Designing a nanobody against a PIN domain protein

The target is a PIN domain-containing protein from Streptosporangiales.

Target sequence: MGRGGHEGHEGDGGGAPPGTDGQGRRVMEGCVLDTGALIALERRGKQQYLTALLRELGREGEIIVSAGSLAEAWRGTPRQAALAMLLRRPSTQVVEITVPVAKAIGVFLGLRQDGDDLVDAHVVMLARRHHVPVITTDPSDLRALDPKLTVLQI

Starting nanobody, numbered sequentially along its chain: EVQLVESGGGLVQAGGFLRLSCELRGSTFSTAIDAWFRQAPGKEREFVAGMNGDTFYPEFVKGRFTISRDNAKSTVYLQMSSLKPEDTAIYFCARLEIRRVGGRALLIYYWGRGTQVTVSS

Predicted starting complex, target first:
């Protein structure tokens, strides 16, 4: 994943920032969904938009979810049928927070405090490892951890 | 290369109508997801309408807005009616083109600079 025809570092990735130059283009070969994106599947319209986008991500590992993001989002209610369907797709990889991953998160966070979230750190690390954007409803906390993070804001 | 140019925003009284336009300059594709998003001052960008053959809307739209496309004019529209002061925002069009190359999905995302809509009470 994350291989192929990238043209080097072609500017900052992600969706258009509000109130700035909105003209842009991004080429993405998979994605990480953060907690906000998972919750967005409970909202009519956003569910349909996300489903249309994610339909084309059919290969294993093209949709990446931190187990932490899943824990933050999952409640087991009927409103979460679309999320449950997403988790069953072969293309969806939920990445566990094992002891080695937990240690890596700790090192990534270092001395950071207040406002930092281990789940956001894991999301950023997954996006970096796989060279894919994060689909998110609010990029601000992710950008605080990595100002150069490629995001697609929905 | 695709450029998205929004127009049609402006000042309108509550209950009024506006039609936003998004010209797709340089488009060579028929397969895409077109969408409108909006952002009010101090708020997060939010999804307003989308289409890929079918149309889809969040609950707050409740039939007041309609997305459409005129392929002959390479233009995507947002027809807005029963406008409320809460609809005041910068409206952005976006286009997501999807291609599979060598077993990988390439997602190409374009967006415009936005057009201001202000609804007075």
């Amino acid at each position: 994943m994350g291989r192929g025809g990238h043209e080097g570092h072609e500017g900052d990735g992600g969706g258009a920032p509000p109130g700035t130059d909105g003209q842009g283009r991004r080429v993405m070969e998979g994605c990480v969904l953060d907690t906000g994106a998972l919750i967005a599947l409970e909202r009519r319209g956003k569910q349909q938009y996300l489903t249309a986008l994610l339909r084309e991500l059919g290969r294993e590992g093209e949709i990446i979810v931190s187990a932490g993001s899943l824990a933050e989002a999952w409640r087991g209610t009927p409103r979460q049928a679309a999320l449950a369907m997403l988790l069953r797709r072969p293309s969806t990889q939920v990445v566990e927070i094992t002891v080695p991953v937990a240690k890596a998160i700790g090192v990534f966070l270092g001395l950071r405090q207040d406002g930092d979230d281990l789940v956001d750190a894991h999301v950023v690390m997954l996006a970096r490892r796989h060279h894919v954007p994060v689909i998110t409803t609010d990029p601000s906390d992710l950008r605080a951890l990595d100002p150069k993070l490629t995001v697609l804001q929905i | 290369e695709v450029q998205l140019v929004e127009s049609g925003g402006g000042l309108v009284q509550a209950g009024g109508f506006l039609r936003l336009s998004c010209e797709l300059r340089g488009s060579t594709f028929s397969t895409a997801i077109d969408a409108w998003f909006r952002q009010a001052p101090g708020k997060e960008r939010e999804f307003v309408a989308g289409m890929n053959g079918d149309t889809f809307y969040p609950e707050f739209v409740k039939g007041r807005f309609t997305i459409s496309r005129d392929n002959a004019k390479s233009t995507v529209y947002l027809q807005m009616s029963s406008l409320k002061p809460e609809d005041t925002a910068i409206y952005f069009c976006a286009r997501l083109e999807i291609r599979r190359v060598g077993g990988r999905a390439l997602l190409i995302y374009y967006w415009g600079r936005g057009t201001q809509v202000t609804v007075s009470s």

All structures and binding effects here come from computation, and none has been measured.

1. What happens when the starting nanobody takes S30G, T31S and I33V in CDR1, together with Y109Q in CDR3? Predicted binding is stronger, and this variant becomes the baseline. S31 hydrogen-bonds to target E56, where threonine had no steady contact, while V33 keeps isoleucine's packing against target Y49 and A52. Position 109 stays on target L152 but, as the pose shifts, trades a backbone hydrogen bond with target R26 for a bond to the backbone of target Q153. Position 30 has no lasting contact either way. The new hydrogen bonds may help, though no single mutation can take the credit.

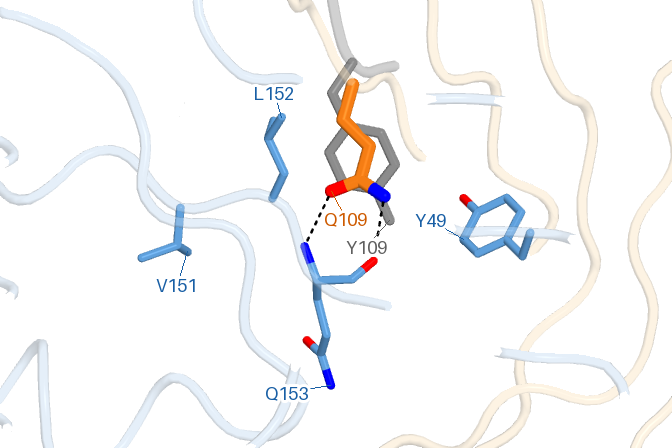
Y109Q beside target Y49, V151, L152 and Q153, with the old side chain in gray, the new one in orange and target residues in blue. These views use one predicted model apiece and draw its polar contacts as dashes; only those that persist from model to model count as bonds in the text.

2. How does the nanobody fare with A35I in CDR1 and I98L and G103E in CDR3? It ranks far worse, and no reliable pose emerges. In the baseline, A35 rests on target Y49, I98 lies against target L53 and E56, and the backbone of G103 hydrogen-bonds to target R59. Isoleucine could crowd the tyrosine, or losing glycine could restrict the loop, but these possibilities cannot be separated.

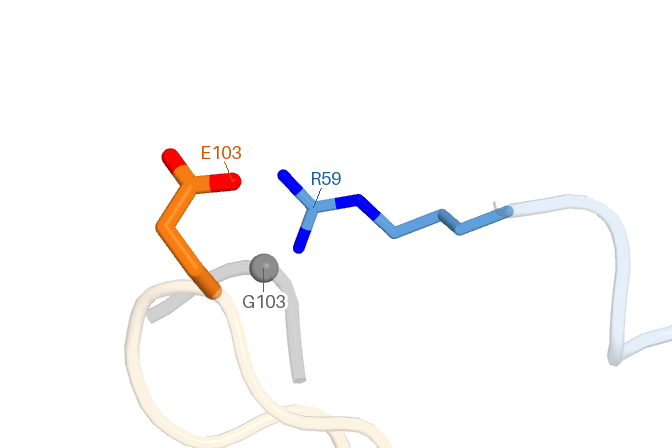
G103E, shown with target R59.

3. What do the CDR3 mutations L96Y, A105S and L106T do? They are predicted to impair binding, so the baseline stays. Y96 touches target L53 and L152 as leucine did, S105 gains a hydrogen bond to target E29, and position 106 remains marginal. However, the pose shifts, loosening S31 from target E56 and I98 from target L53, and R100 loses its bond to the backbone of target E56. One new hydrogen bond apparently does not make up for a disturbed fit along this helix.

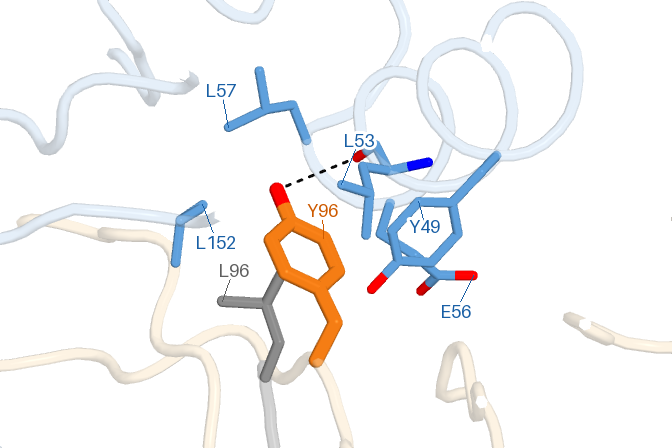
L96Y among target Y49, L53, E56, L57 and L152.

4. What if V33L in CDR1 is combined with R100N, R104A and Q109Y in CDR3? The variant is a much poorer predicted binder, with no dependable placement on the target. Every altered residue had a role: V33 against target Y49 and A52, R104 against target E29, and Q109 at target L152 and Q153. R100 had a salt bridge with target E62 and a bond to the backbone of target E56, which the shorter, neutral asparagine is unlikely to reproduce. Any of the four could contribute.

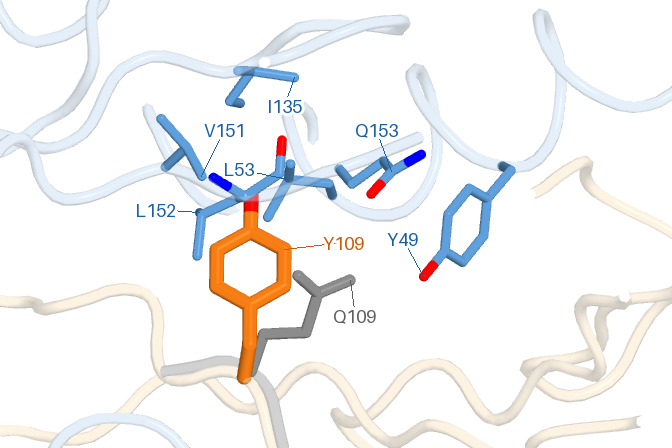
Q109Y with target Y49, L53, I135, V151, L152 and Q153.

5. What does R100I in CDR3 do by itself? Predicted binding is far weaker, and the pose becomes uncertain. The baseline arginine lies against target R59, a like charge, so removing it might look attractive. But it also pairs with target E62 and hydrogen-bonds to the backbone of target E56. Isoleucine's side chain can do neither, which suggests that arginine's reach and polar tip outweigh the repulsion.

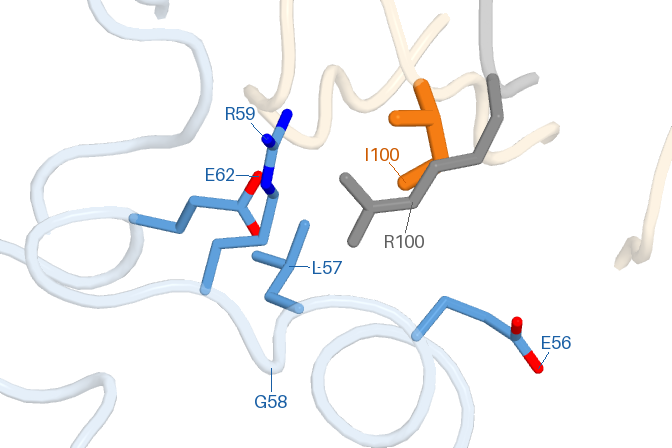
R100I near target E56, L57, G58, R59 and E62.

6. How do F56S and P58K in CDR2 work out alongside R100G in CDR3? This combination ranks far worse and yields no trustworthy pose. The baseline F56 covers target G45, Q48 and Y49, a surface serine is probably too small to span, while P58 only grazes target R44 and G45. Since replacing R100 alone was already very costly, this variant says little about the CDR2 mutations.

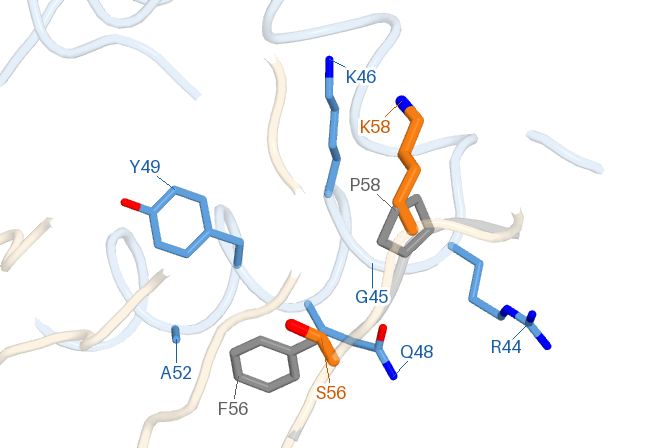
F56S and P58K with target R44, G45, K46, Q48, Y49 and A52.

7. What comes of I98V, V101S and I108Y, all in CDR3? They are predicted to improve binding, and all three enter the baseline. V98 keeps its contact with target E56 but no longer reaches target L53. Position 101 has no steady partner before or after, and Y108 has none where isoleucine brushed target H9. In the shifted pose, framework W111 gains target Q153 and R100 moves away from the like-charged target R59. That rearrangement may help, but the mutated residues' own contacts do not explain the gain.

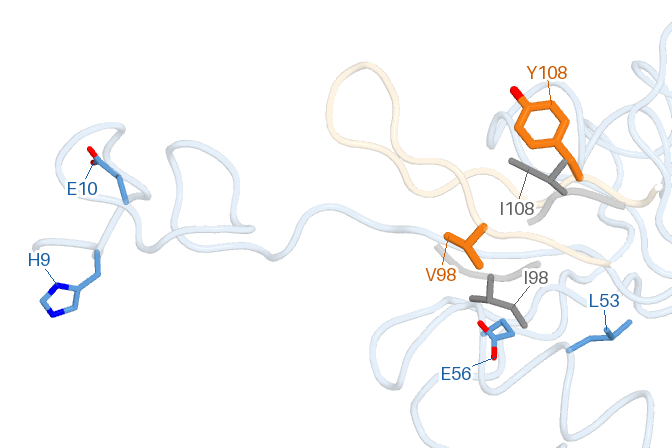
I98V and I108Y with target H9, E10, L53 and E56.

8. What is the effect of F56L and Y57T in CDR2 with R104V and A105S in CDR3? The result is a poorer predicted binder, and it is set aside. L56 retains target Q48 but loses phenylalanine's contact with target A52, and position 57 stays peripheral. V104, replacing an arginine with only light contacts, settles against target R26, while position 105 exchanges its backbone bond to target E29 for one with target V27. W111 also leaves target Q153. The lost packing may outweigh the additions, which include a salt bridge between framework E44 and target R43.

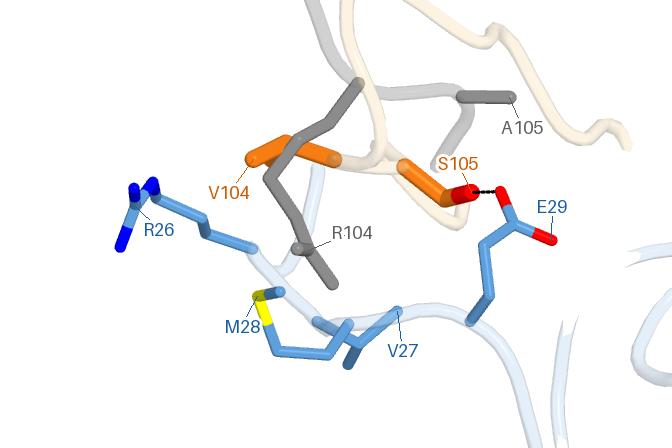
R104V and A105S beside target R26, V27, M28 and E29.

9. What happens with A35L alone, in CDR1? It is predicted to impair binding severely, leaving no convincing pose. Alanine's methyl group sits directly against target Y49. Leucine is also hydrophobic but needs considerably more room, so crowding is the likely explanation. That would also fit the earlier variant containing A35I.

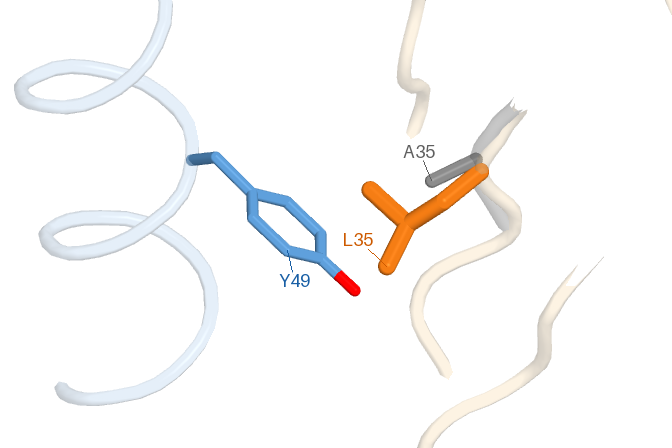
A35L next to target Y49.

10. How does the single CDR2 mutation Y57S compare? Predicted binding is essentially unchanged, and the baseline keeps its tyrosine. That residue only skims target G45 and Q48, whereas S57 hydrogen-bonds to target Q48 through its backbone. As the pose shifts, P58 gains target G45 and E59 loses its salt bridge with target R44. The ring at position 57 seems dispensable.

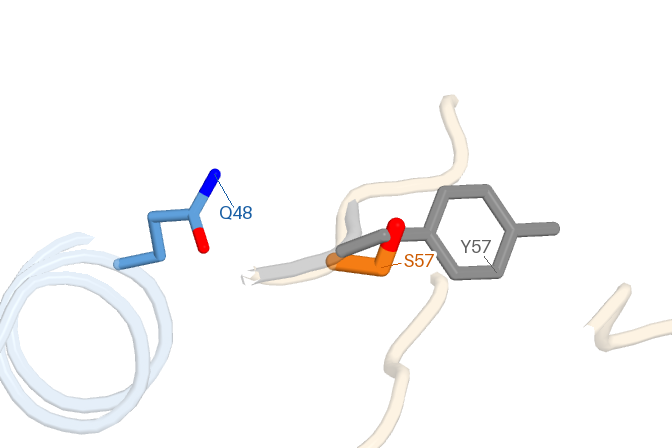
Y57S beside target Q48.

11. What does L106R in CDR3 bring? This variant is a better predicted binder and becomes the baseline. Leucine had no steady contact, but arginine lies against target R26 and hydrogen-bonds to the backbone of target G24. A long side chain with a polar tip plausibly suits this loop's available backbone groups. The pose also adjusts, adding salt bridges from E44 to target R43 and from D54 to target R55, plus a backbone bond from Y57 to target Q48. Although F37 loses target I154 and E59 loses target R44, the benefit may extend well beyond the mutated site.

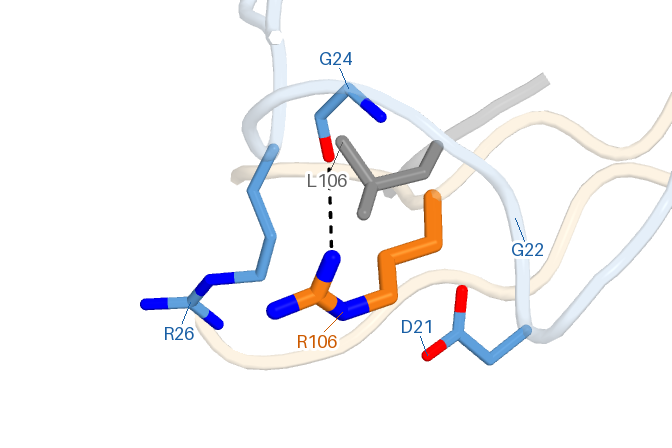
L106R with target D21, G22, G24 and R26.

12. Where does L96T in CDR3 leave the design? It ranks about the same, so leucine stays. L96 touches both target L53 and L152, while the smaller threonine reaches only target L53. The nanobody also adopts a different pose, so the tie is weak evidence that the two residues are interchangeable in the same interface.

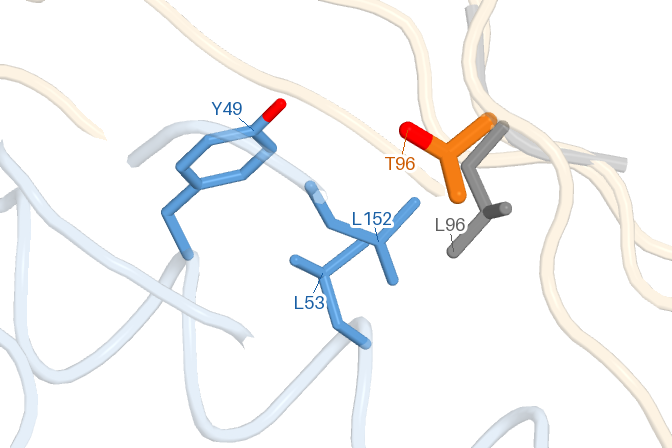
L96T with target Y49, L53 and L152.

13. What follows from P58A in CDR2? Predicted binding is weaker, and the mutation is dropped. Proline makes only slight contact with target G45 and Q48, and alanine has no steady partner. Yet the pose shifts, and despite some new contacts, E44 loses its salt bridge with target R43, while Y57 and S101 lose backbone bonds to target Q48 and R26, respectively. Proline's rigidity may help position its neighbors.

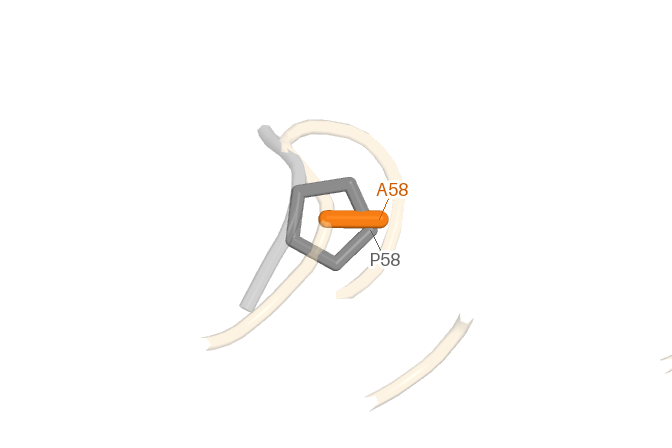
P58A, with no target residue close enough to be drawn.

14. What if P58A in CDR2 is joined by R106F and Y108E in CDR3? The variant ranks far worse, with no credible pose. Phenylalanine cannot supply the hydrogen bond that R106 makes to the backbone of target G24. In the current baseline, Y108 rests on target D21 and G22, so glutamate would bring a negative charge near an aspartate. P58A alone cost less, which suggests that one or both CDR3 mutations add to the damage.

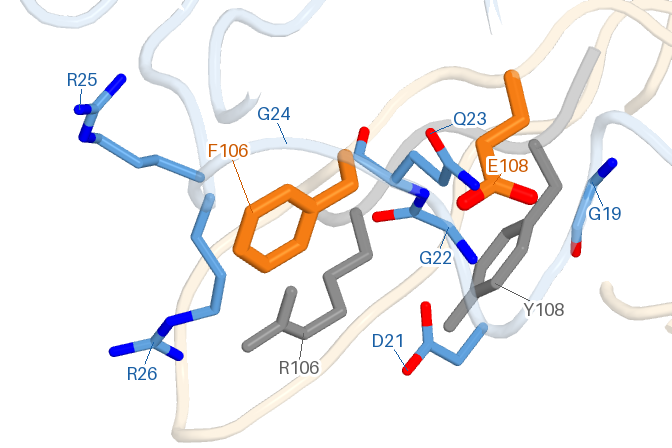
R106F and Y108E with target G19, D21, G22, Q23, G24, R25 and R26.

15. How does Y108R in CDR3 perform alone? It is a much poorer predicted binder. Arginine might be expected to pair with target D21, but it finds no steady contact, and tyrosine's packing on target D21 and G22 disappears. The shifted pose also loses the salt bridges to target R43 and R55 and the S101 backbone bond to target R26. A flat ring seems more useful here than a complementary charge.

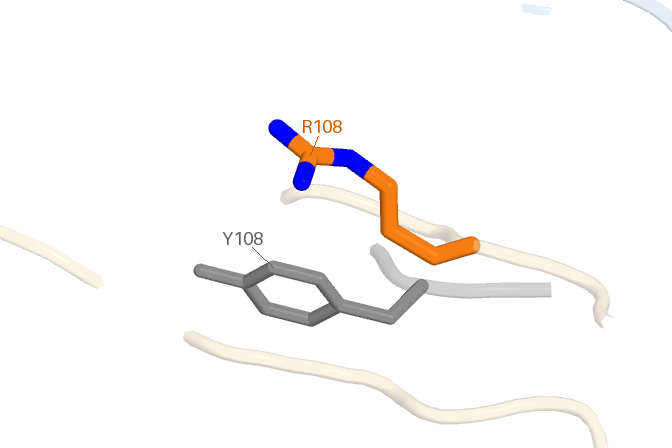
Y108R, with no target residue near enough to appear.

16. What results from F56Y in CDR2 with R100Y, Y108H and Y110Q in CDR3? Predicted binding is far weaker, and no pose can be assigned with confidence. The baseline has F56 against target Q48 and A52, R100 bonded to the backbone of target E56, and Y108 on target D21 and G22, while Y110 has no steady contact. Positions 100 and 108 have each proved sensitive alone, so the added hydroxyl at position 56 need not be responsible.

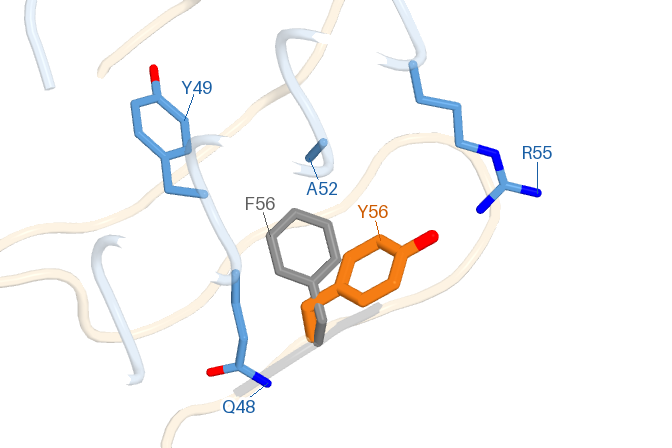
F56Y among target Q48, Y49, A52 and R55.

The best design is variant 11, which carries S30G, T31S, I33V, I98V, V101S, L106R, I108Y and Y109Q. It ranks far better than the starting nanobody, and its interface is predicted with confidence.

Final sequence: EVQLVESGGGLVQAGGFLRLSCELRGSTFGSAVDAWFRQAPGKEREFVAGMNGDTFYPEFVKGRFTISRDNAKSTVYLQMSSLKPEDTAIYFCARLEVRRSGGRARLYQYWGRGTQVTVSS

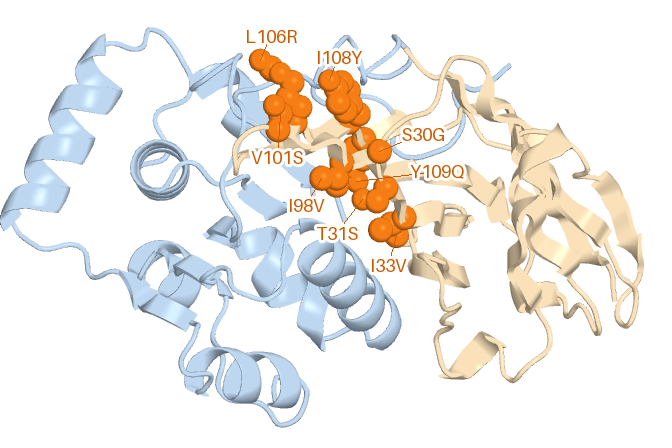
The final complex, with the target in pale blue, the nanobody in pale orange and side chains that differ from the start as orange spheres.

What does this target want from a binder? Along its helical face, the predictions favor compact side chains at nanobody positions 33 and 35, with aromatic F37 and F47 also meeting target Y49, and F56 covering target Q48 and A52. Nanobody S31 and R100 supply hydrogen bonds to target E56, while acidic E44 and D54 pair with target R43 and R55. Proline is preferred at nanobody position 58, probably for its shape.

Around target L152, the favored design places the nanobody's hydrophobic L96 and L107, with Q109 bonding to the backbone of target Q153. On the target loop from D21 to M28, the predictions favor arginine at nanobody position 106 and tyrosine at 108, supported by backbone bonds from S101 and A105. Nanobody positions 57 and, less certainly, 96 tolerate something smaller. The changes to avoid, according to the predictions, are adding bulk at 35, replacing R100, exchanging P58 for alanine and putting a charged side chain at 108.